Engineer: The target is Ankyrin, with this sequence: MHTAENYLQLEPSADKNYAIRLAARNGHTEIGKYLLTNPRVDPSANCNFAIQWASNYGHANVVKLLLEDPRVDPSANANFAIKWASYNGHAYVVKLLLADSRVDPSANDNFAIKWASYNGHADVVKLLLADSRVDPSADDNIAIKSASQYGHAEVVKLLLADSRVDRYNNAIQ

The starting minibinder is: MRAFFSKSDRAALREYRRQQRAWIRELRERARKYSSGEASGLSRPARRILLALILIVLRRSEAQ

In silico complex, binder last:
């Protein structure tokens, strides 16, 4: 068995998949398009690293490009993409992800809306509230409690307008 | 109020930050390898493209 051949098989696209992973994380859509014309480039490599980190950094055009490839799983790693795009306030990425039926915006006990609310990302909160799977009252209404405490008035307004939020148990005790 | 978030949520945040730092270390290691011309199984143009992308990512990460 040839050592060099085994190395390439154990890392079959390591450097090529490094390029798509880097292009995705950096938001370089044209490099991503070029790389994806090569059938040996795997945009789902390393547990769907590319879509996870493009989503985390708000690179919506790259996310859109990656979602066109059937090998890409936007729900990978316990819905990492929607959770961290929401945490970081990347509303257009969140919108793209929510349109894919594999994505669960309520993953990890509604992590997305809890942390988007905590961080004051009203445009993300609005998108998440439009999805019936989301529970904005999760974790004893921590979303509205934390948004109130940190002065995120627009988030508080959005949450108070939602019938799923229990006004009697809100952050104002 | 931050104290009311679950230990699981806070642990996820710590792991997320650890993953970001680990990626930066890997990028620096690969930047050294590609710039030195060490054997990587890649052509010179491929190494140039990858190195350019790595330097862009590192510059963004250092600005944070």
């Amino acid at each position: 068995m040839h050592t060099a051949e085994n190395y390439l098989q154990l890392e079959p696209s390591a450097d090529k998949n490094y390029a798509i992973r880097l292009a995705a994380r950096n938001g370089h859509t044209e490099i991503g398009k070029y790389l994806l014309t090569n059938p040996r480039v795997d945009p789902s490599a390393n547990c769907n690293f590319a879509i996870q980190w493009a989503s985390n950094y708000g690179h919506a055009n790259v996310v859109k490009l990656l979602l066109e490839d059937p090998r890409v799983d936007p729900s990978a790693n316990a819905n990492f993409a929607i959770k961290w795009a929401s945490y970081n306030g990347h509303a257009y990425v969140v919108k793209l992800l929510l349109a894919d039926s594999r994505v669960d915006p309520s993953a990890n006990d509604n992590f997305a809306i809890k942390w988007a609310s905590y961080n004051g990302h009203a445009d993300v909160v609005k998108l998440l509230l439009a999805d019936s799977r989301v529970d904005p009252s999760a974790d004893d209404n921590i979303a509205i409690k934390s948004a109130s405490q940190y002065g995120h008035a627009e988030v508080v307004k959005l949450l108070l307008a939602d019938s799923r939020v229990d006004r009697y148990n809100n952050a104002i005790q | 109020m931050r104290a009311f978030f679950s230990k699981s949520d806070r642990a996820a945040l710590r792991e997320y930050r650890r993953q970001q730092r680990a990626w930066i270390r890997e990028l620096r290691e690969r930047a050294r390898k590609y710039s030195s011309g060490e054997a990587s199984g890649l052509s010179r143009p491929a190494r140039r493209i990858l190195l350019a992308l790595i330097l862009i990512v590192l510059r963004r990460s250092e600005a944070q």

Analyst: All structures and binding effects here are model predictions, so experiments might show something different.

Engineer: What do the binder swaps F4T, W23F and L53M do in the first trial?

Analyst: F4 touches target I142, W23 lies against target Y18, L22, R25 and F49, and L53 meets target L22 and I31. The set is computed to be favorable and carries forward. T4 only grazes I142, F23 keeps R25 and F49, and M53 contacts target L22 and A23, with a backbone hydrogen bond to target N26. Flexible methionine may fit better, but no swap is isolated.

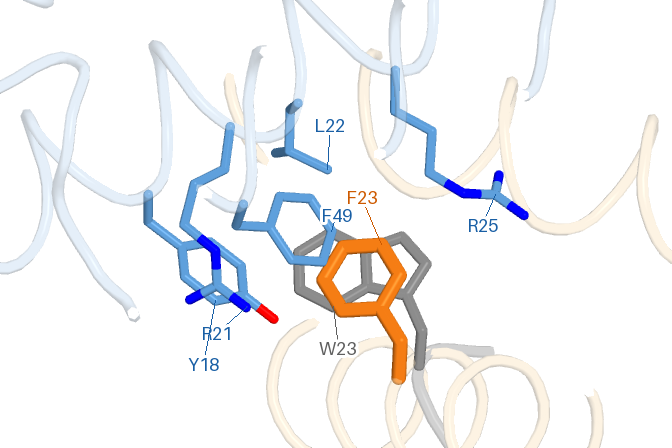
W23F near target Y18, L22, R25 and F49, with the old side chain gray, the new orange and target residues blue. Only one of the repeated predictions is pictured each time, with dashes for its possible hydrogen bonds; a bond that most other predictions lack is treated as absent in the text.

Engineer: What about M1Q, F5I and D9E on that background?

Analyst: M1 has no lasting contact, F5 nestles among target residues including W115, Y118 and I142, and D9 makes a salt bridge to target K114 and a hydrogen bond to W115. This version is less likely to bind, by the model, and is dropped. Q1 skims the target, I5 disengages, and E9 keeps K114 but loses W115, perhaps because glutamate is too long.

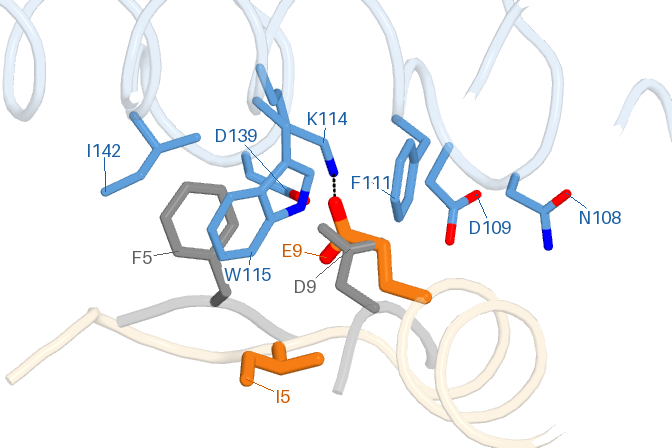
D9E and F5I near target F111, K114, W115 and I142.

Engineer: And reversing a first-helix charge with E26R?

Analyst: E26 touches target Y18 and pairs with target R21. Predicted binding is about unchanged, so E26 stays. R26 finds no stable partner, suggesting that this salt bridge is dispensable.

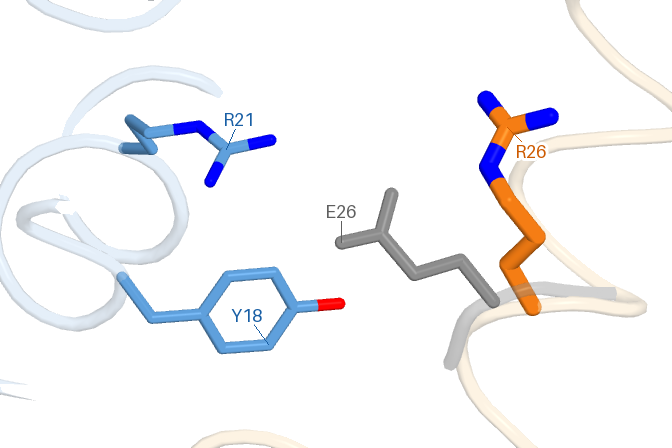
E26R beside target Y18 and R21.

Engineer: How do D9A and M53I fare?

Analyst: D9 holds target K114 and W115, while M53, in the second helix, meets target L22, A23 and N26. The pair is computed to be strongly unfavorable and is discarded. The binder cannot be placed reliably, so contacts offer no explanation. Losing the carboxylate or adding a branched side chain could each contribute.

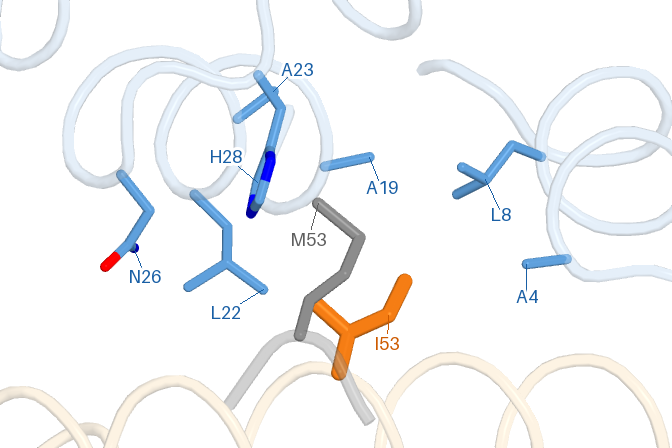
M53I near target L22, A23, N26 and H28.

Engineer: What happens with L27A?

Analyst: L27, in the first helix, rests against target Y18. By the model, the alanine version is more likely to bind, and it becomes the best design so far. A27 hardly reaches Y18, but binder F23 now contacts target Y18 and L22. Trimming the leucine may let that ring settle in.

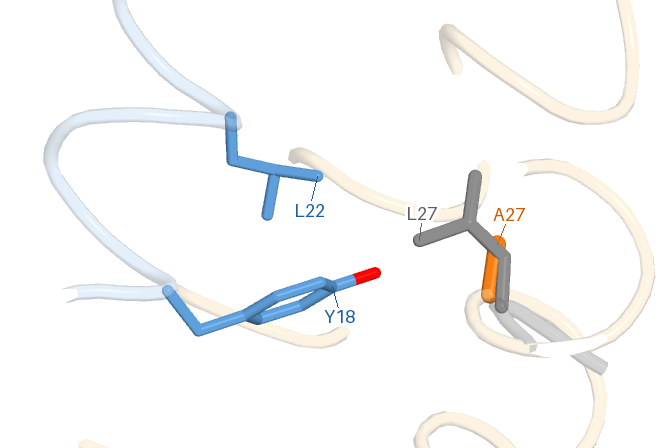
L27A beside target Y18 and L22.

Engineer: How about D9F, Q20F and L50N?

Analyst: D9 bonds to target N108, K114 and W115, Q20 meets target W53 and Y57, and L50 touches target L8 and A19. The combination is computed to be unfavorable and is not kept. F9 lies among the target's aromatic rings, F20 retains W53, and N50 nearly disengages. Binder L13 loses target W84, Y87 and W115, so F9 may displace a useful neighbor while sacrificing the aspartate's polar bonds.

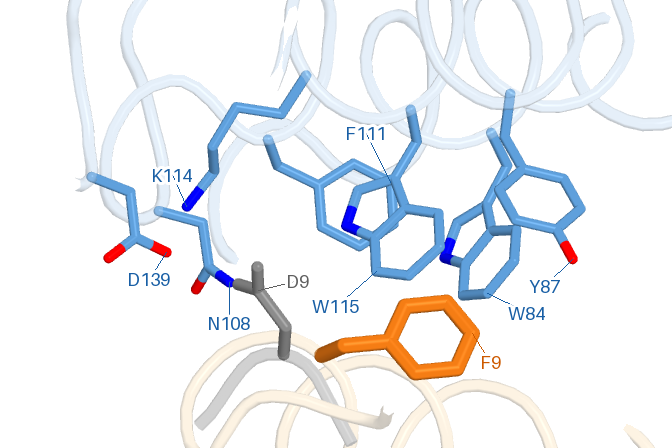
D9F among target W84, Y87, F111, K114 and W115.

Engineer: What follows from Y16F with R30S?

Analyst: Y16 sits among target W53, F80 and W84 and hydrogen-bonds to target N56, while R30 forms a salt bridge with target D15. The variant is less likely to bind, by the model, and is set aside. F16 keeps the aromatic contacts and S30 still touches target Y18, but both polar links vanish. Either loss could matter.

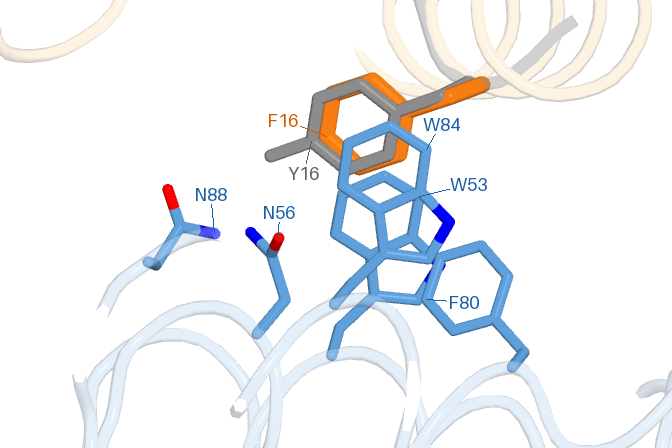
Y16F among target W53, N56, F80 and W84.

Engineer: And V57T, in the second helix?

Analyst: V57 only brushes target L22, R25 and N26. The swap is computed to be neutral and is not adopted. T57 hydrogen-bonds to N26, perhaps merely replacing bonds to water.

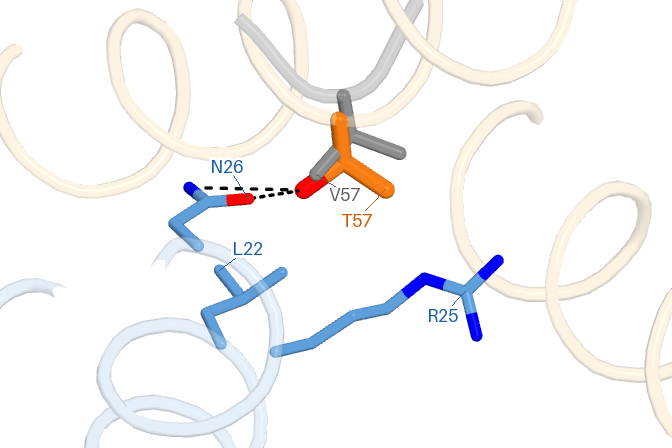
V57T near target L22, R25 and N26.

Engineer: What do E26D and R30W do together?

Analyst: Both original residues touch target Y18, with E26 pairing with target R21 and R30 with target D15. By the model, this design is far less likely to bind, so neither swap stays. D26 loses contact, and W30 lies against D15 and Y18 without a salt bridge. Since E26R is tolerated, suspicion falls on position 30, though aspartate may also weaken the helix.

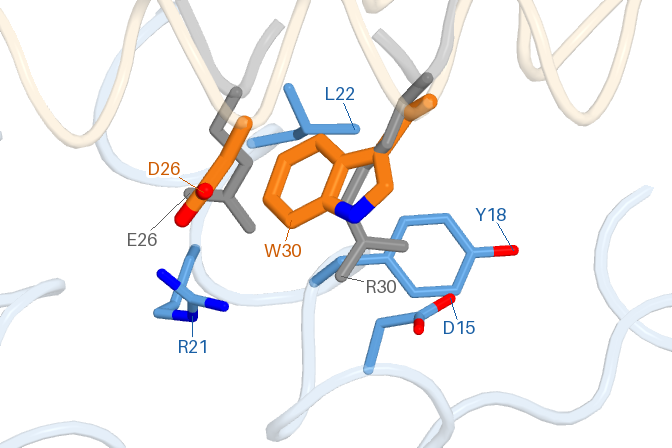
R30W and E26D near target D15, Y18 and R21.

Engineer: What about T4W, in the opening loop?

Analyst: T4 just grazes target I142. The predicted outcome is essentially level, and T4 remains. W4 spreads across target Y118, I142, K145, S146 and Q149, but binder L13 loses target Y87 and W115, which may cancel the gain.

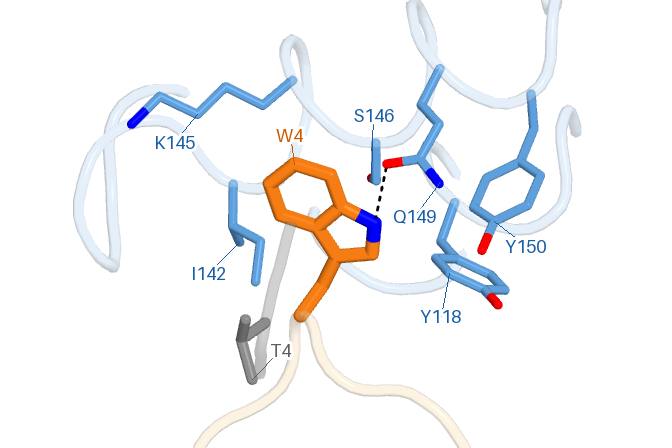
T4W near target Y118, I142, K145, S146 and Q149.

Engineer: How does the trial of Y16K and I54S turn out?

Analyst: Y16 contacts target W53, N56, F80 and W84, and I54 touches target Y18 and L22. The pair is computed to be favorable and joins the best design so far. K16 keeps those partners, plausibly laying its carbon chain against the rings while its amine bonds to N56. S54 hydrogen-bonds to Y18, which binder Y34 now also touches. Either swap could be responsible.

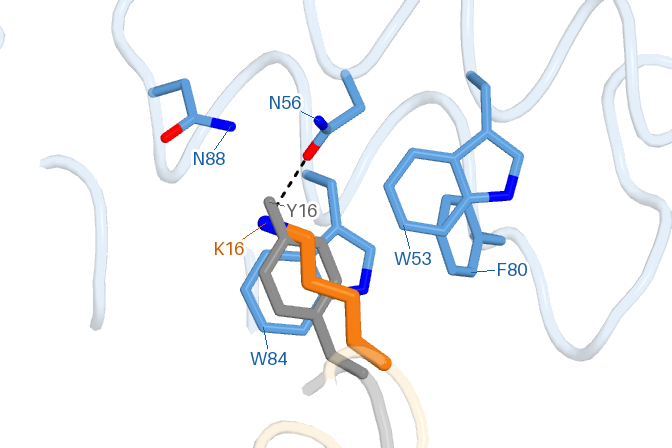
Y16K among target W53, N56, F80 and W84.

Engineer: And S40G?

Analyst: S40 sits in the loop between the helices, without a lasting target partner. The computed effect is negligible, so serine stays. Glycine finds no partner either, which probably explains the result.

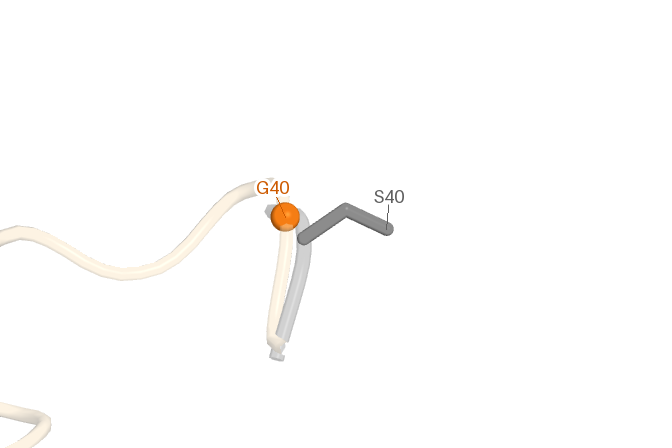
S40G, with no target residue near enough to draw.

Engineer: What comes of Q19S with S43G?

Analyst: Q19 skims target Q52, W53, N77 and F80, while loop residue S43 is unengaged. Binding is about as likely as before, by the model, and neither is kept. G43 stays free and S19 hydrogen-bonds to W53, possibly offset by binder D9 fitting less closely against target W115.

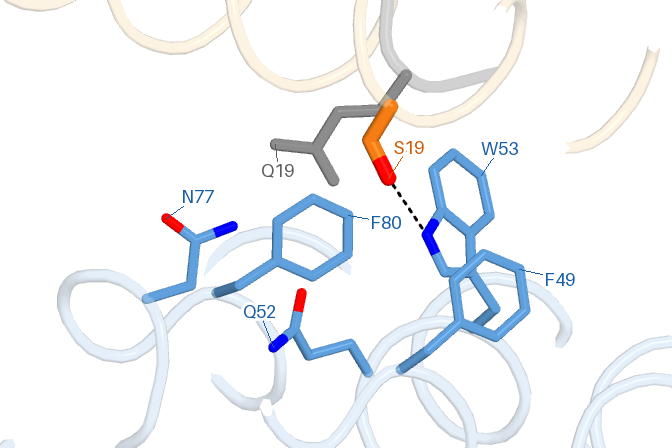
Q19S near target Q52, W53, N77 and F80.

Engineer: How about S8D, K16R and P45H?

Analyst: S8 brushes target N108, K16 occupies the aromatic site by target N56, and P45 has no regular partner. The set is computed to be neutral and is left behind. D8 is unengaged, H45 reaches target Y7, and R16 reproduces the lysine's contacts, suggesting that another long hydrogen-bond donor can serve.

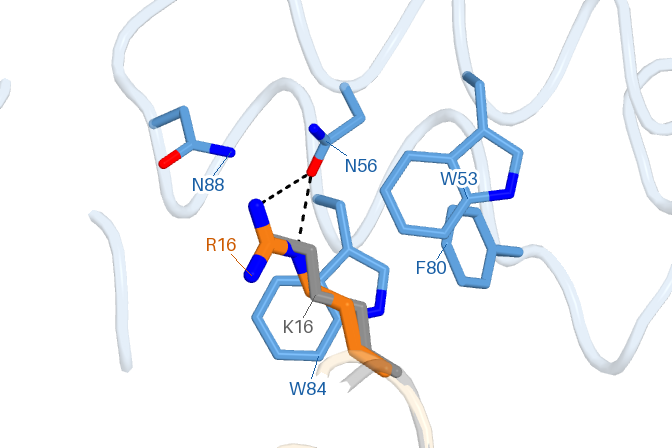
K16R among target W53, N56, F80 and W84.

Engineer: What do I56Q and V57Q do in the second helix?

Analyst: I56 rests on target N26, and V57 lightly touches target L22, R25 and N26. Together they are computed to be unfavorable and are dropped. Q56 hydrogen-bonds to target H28, and Q57 to R25 and N26. The added bonds don't explain the result, though stripping water from these amides may cost more than it returns.

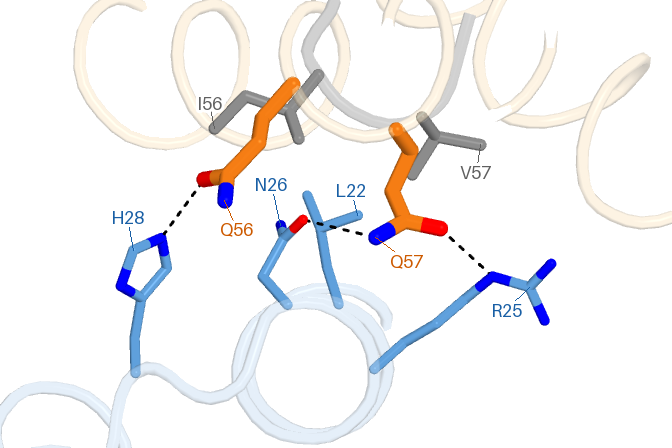
V57Q and I56Q near target L22, R25, N26 and H28.

Engineer: And R2A with A12S?

Analyst: R2 grazes target Q149 and Y150, and A12 grazes target W84, N108 and F111. The prediction hardly moves, so both originals stay. A2 loses touch, while S12 hydrogen-bonds to target K83 and N108, apparently for little net return.

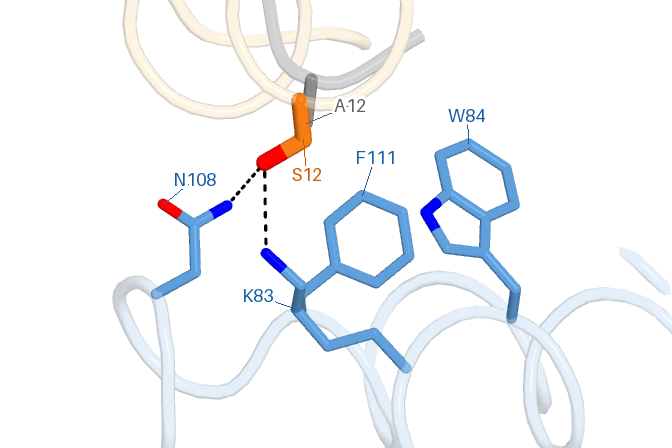
A12S near target K83, W84, N108 and F111.

Engineer: What happens with Q20N, F23Y and L42Y?

Analyst: Q20 meets target W53 and Y57, F23 lies against target Y18, L22, R25 and F49, and loop residue L42 touches target P12 and D15. The result is less likely to bind, by the model, and is not retained. N20 trades Y57 for R25, Y23 loses L22, and Y42 adds hydrogen bonds to the target backbone at A14 and A19. The hydroxyl at 23 may suit that greasy patch poorly, but its effect isn't isolated.

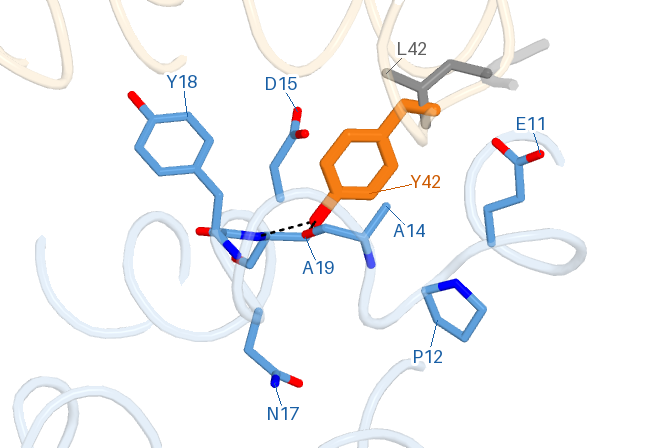
L42Y near target E11, P12, A14, D15 and A19.

Engineer: How do F5V and K16Q compare?

Analyst: F5 contacts target K114, W115, Y118 and I142, and K16 contacts target W53, N56, F80 and W84. The pair is computed to make little difference and is not adopted. Q16 preserves the lysine's contacts, including the N56 hydrogen bond. V5 keeps only W115, but binder M1 reaches Y118, which may compensate.

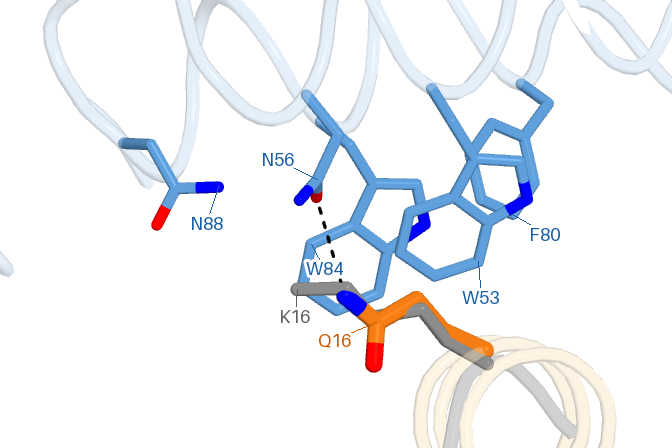
K16Q among target W53, N56, F80 and W84.

Engineer: What about Q20A alone?

Analyst: Q20 lies against target W53 and hydrogen-bonds to target Y57. Predicted binding holds steady, and Q20 stays. Alanine still touches W53, so the Y57 bond appears unnecessary.

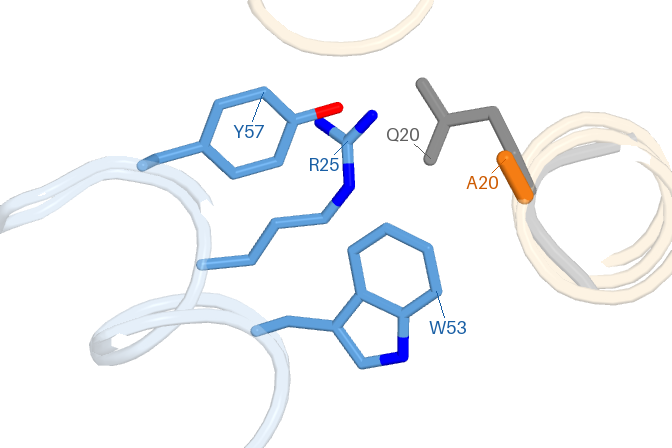
Q20A near target R25, W53 and Y57.

Engineer: Which design is best overall?

Analyst: The one carrying F4T, Y16K, W23F, L27A, L53M and I54S. By the model, it is far more likely to bind than the start, and its interface is confidently predicted. Its sequence is: MRATFSKSDRAALREKRRQQRAFIREARERARKYSSGEASGLSRPARRILLAMSLIVLRRSEAQ

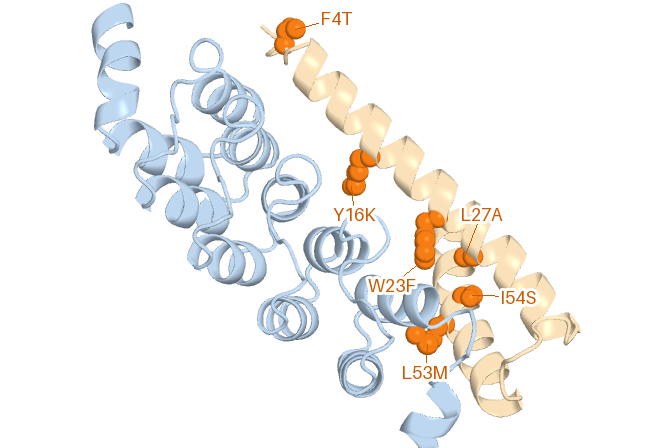
The final complex, with the target pale blue, the binder pale orange and side chains that differ from the start as orange spheres.

Engineer: So what does this target want from a binder?

Analyst: The predictions favor a first helix that covers the target's aromatic surface while keeping specific polar links. That means aspartate at binder position 9 for target K114 and W115, leucine at 13 for target W84, Y87 and W115, and a long hydrogen-bond donor at 16 for target N56. Further along, they favor phenylalanine at 23 with a small neighbor at 27, and arginine at 30 for target D15. In the second helix, the preferred design has methionine at 53 against target L22 and A23, and serine at 54 bonding to target Y18. Of the gains, only L27A is isolated, so the rest is inferred from contacts and combined swaps.

The predictions argue against replacing binder D9 or R30, crowding binder L13, or putting glutamines at both 56 and 57. Binder positions 4, 20, 26 and 40 each tolerate a single swap, and extra contacts alone do not reliably improve predicted binding.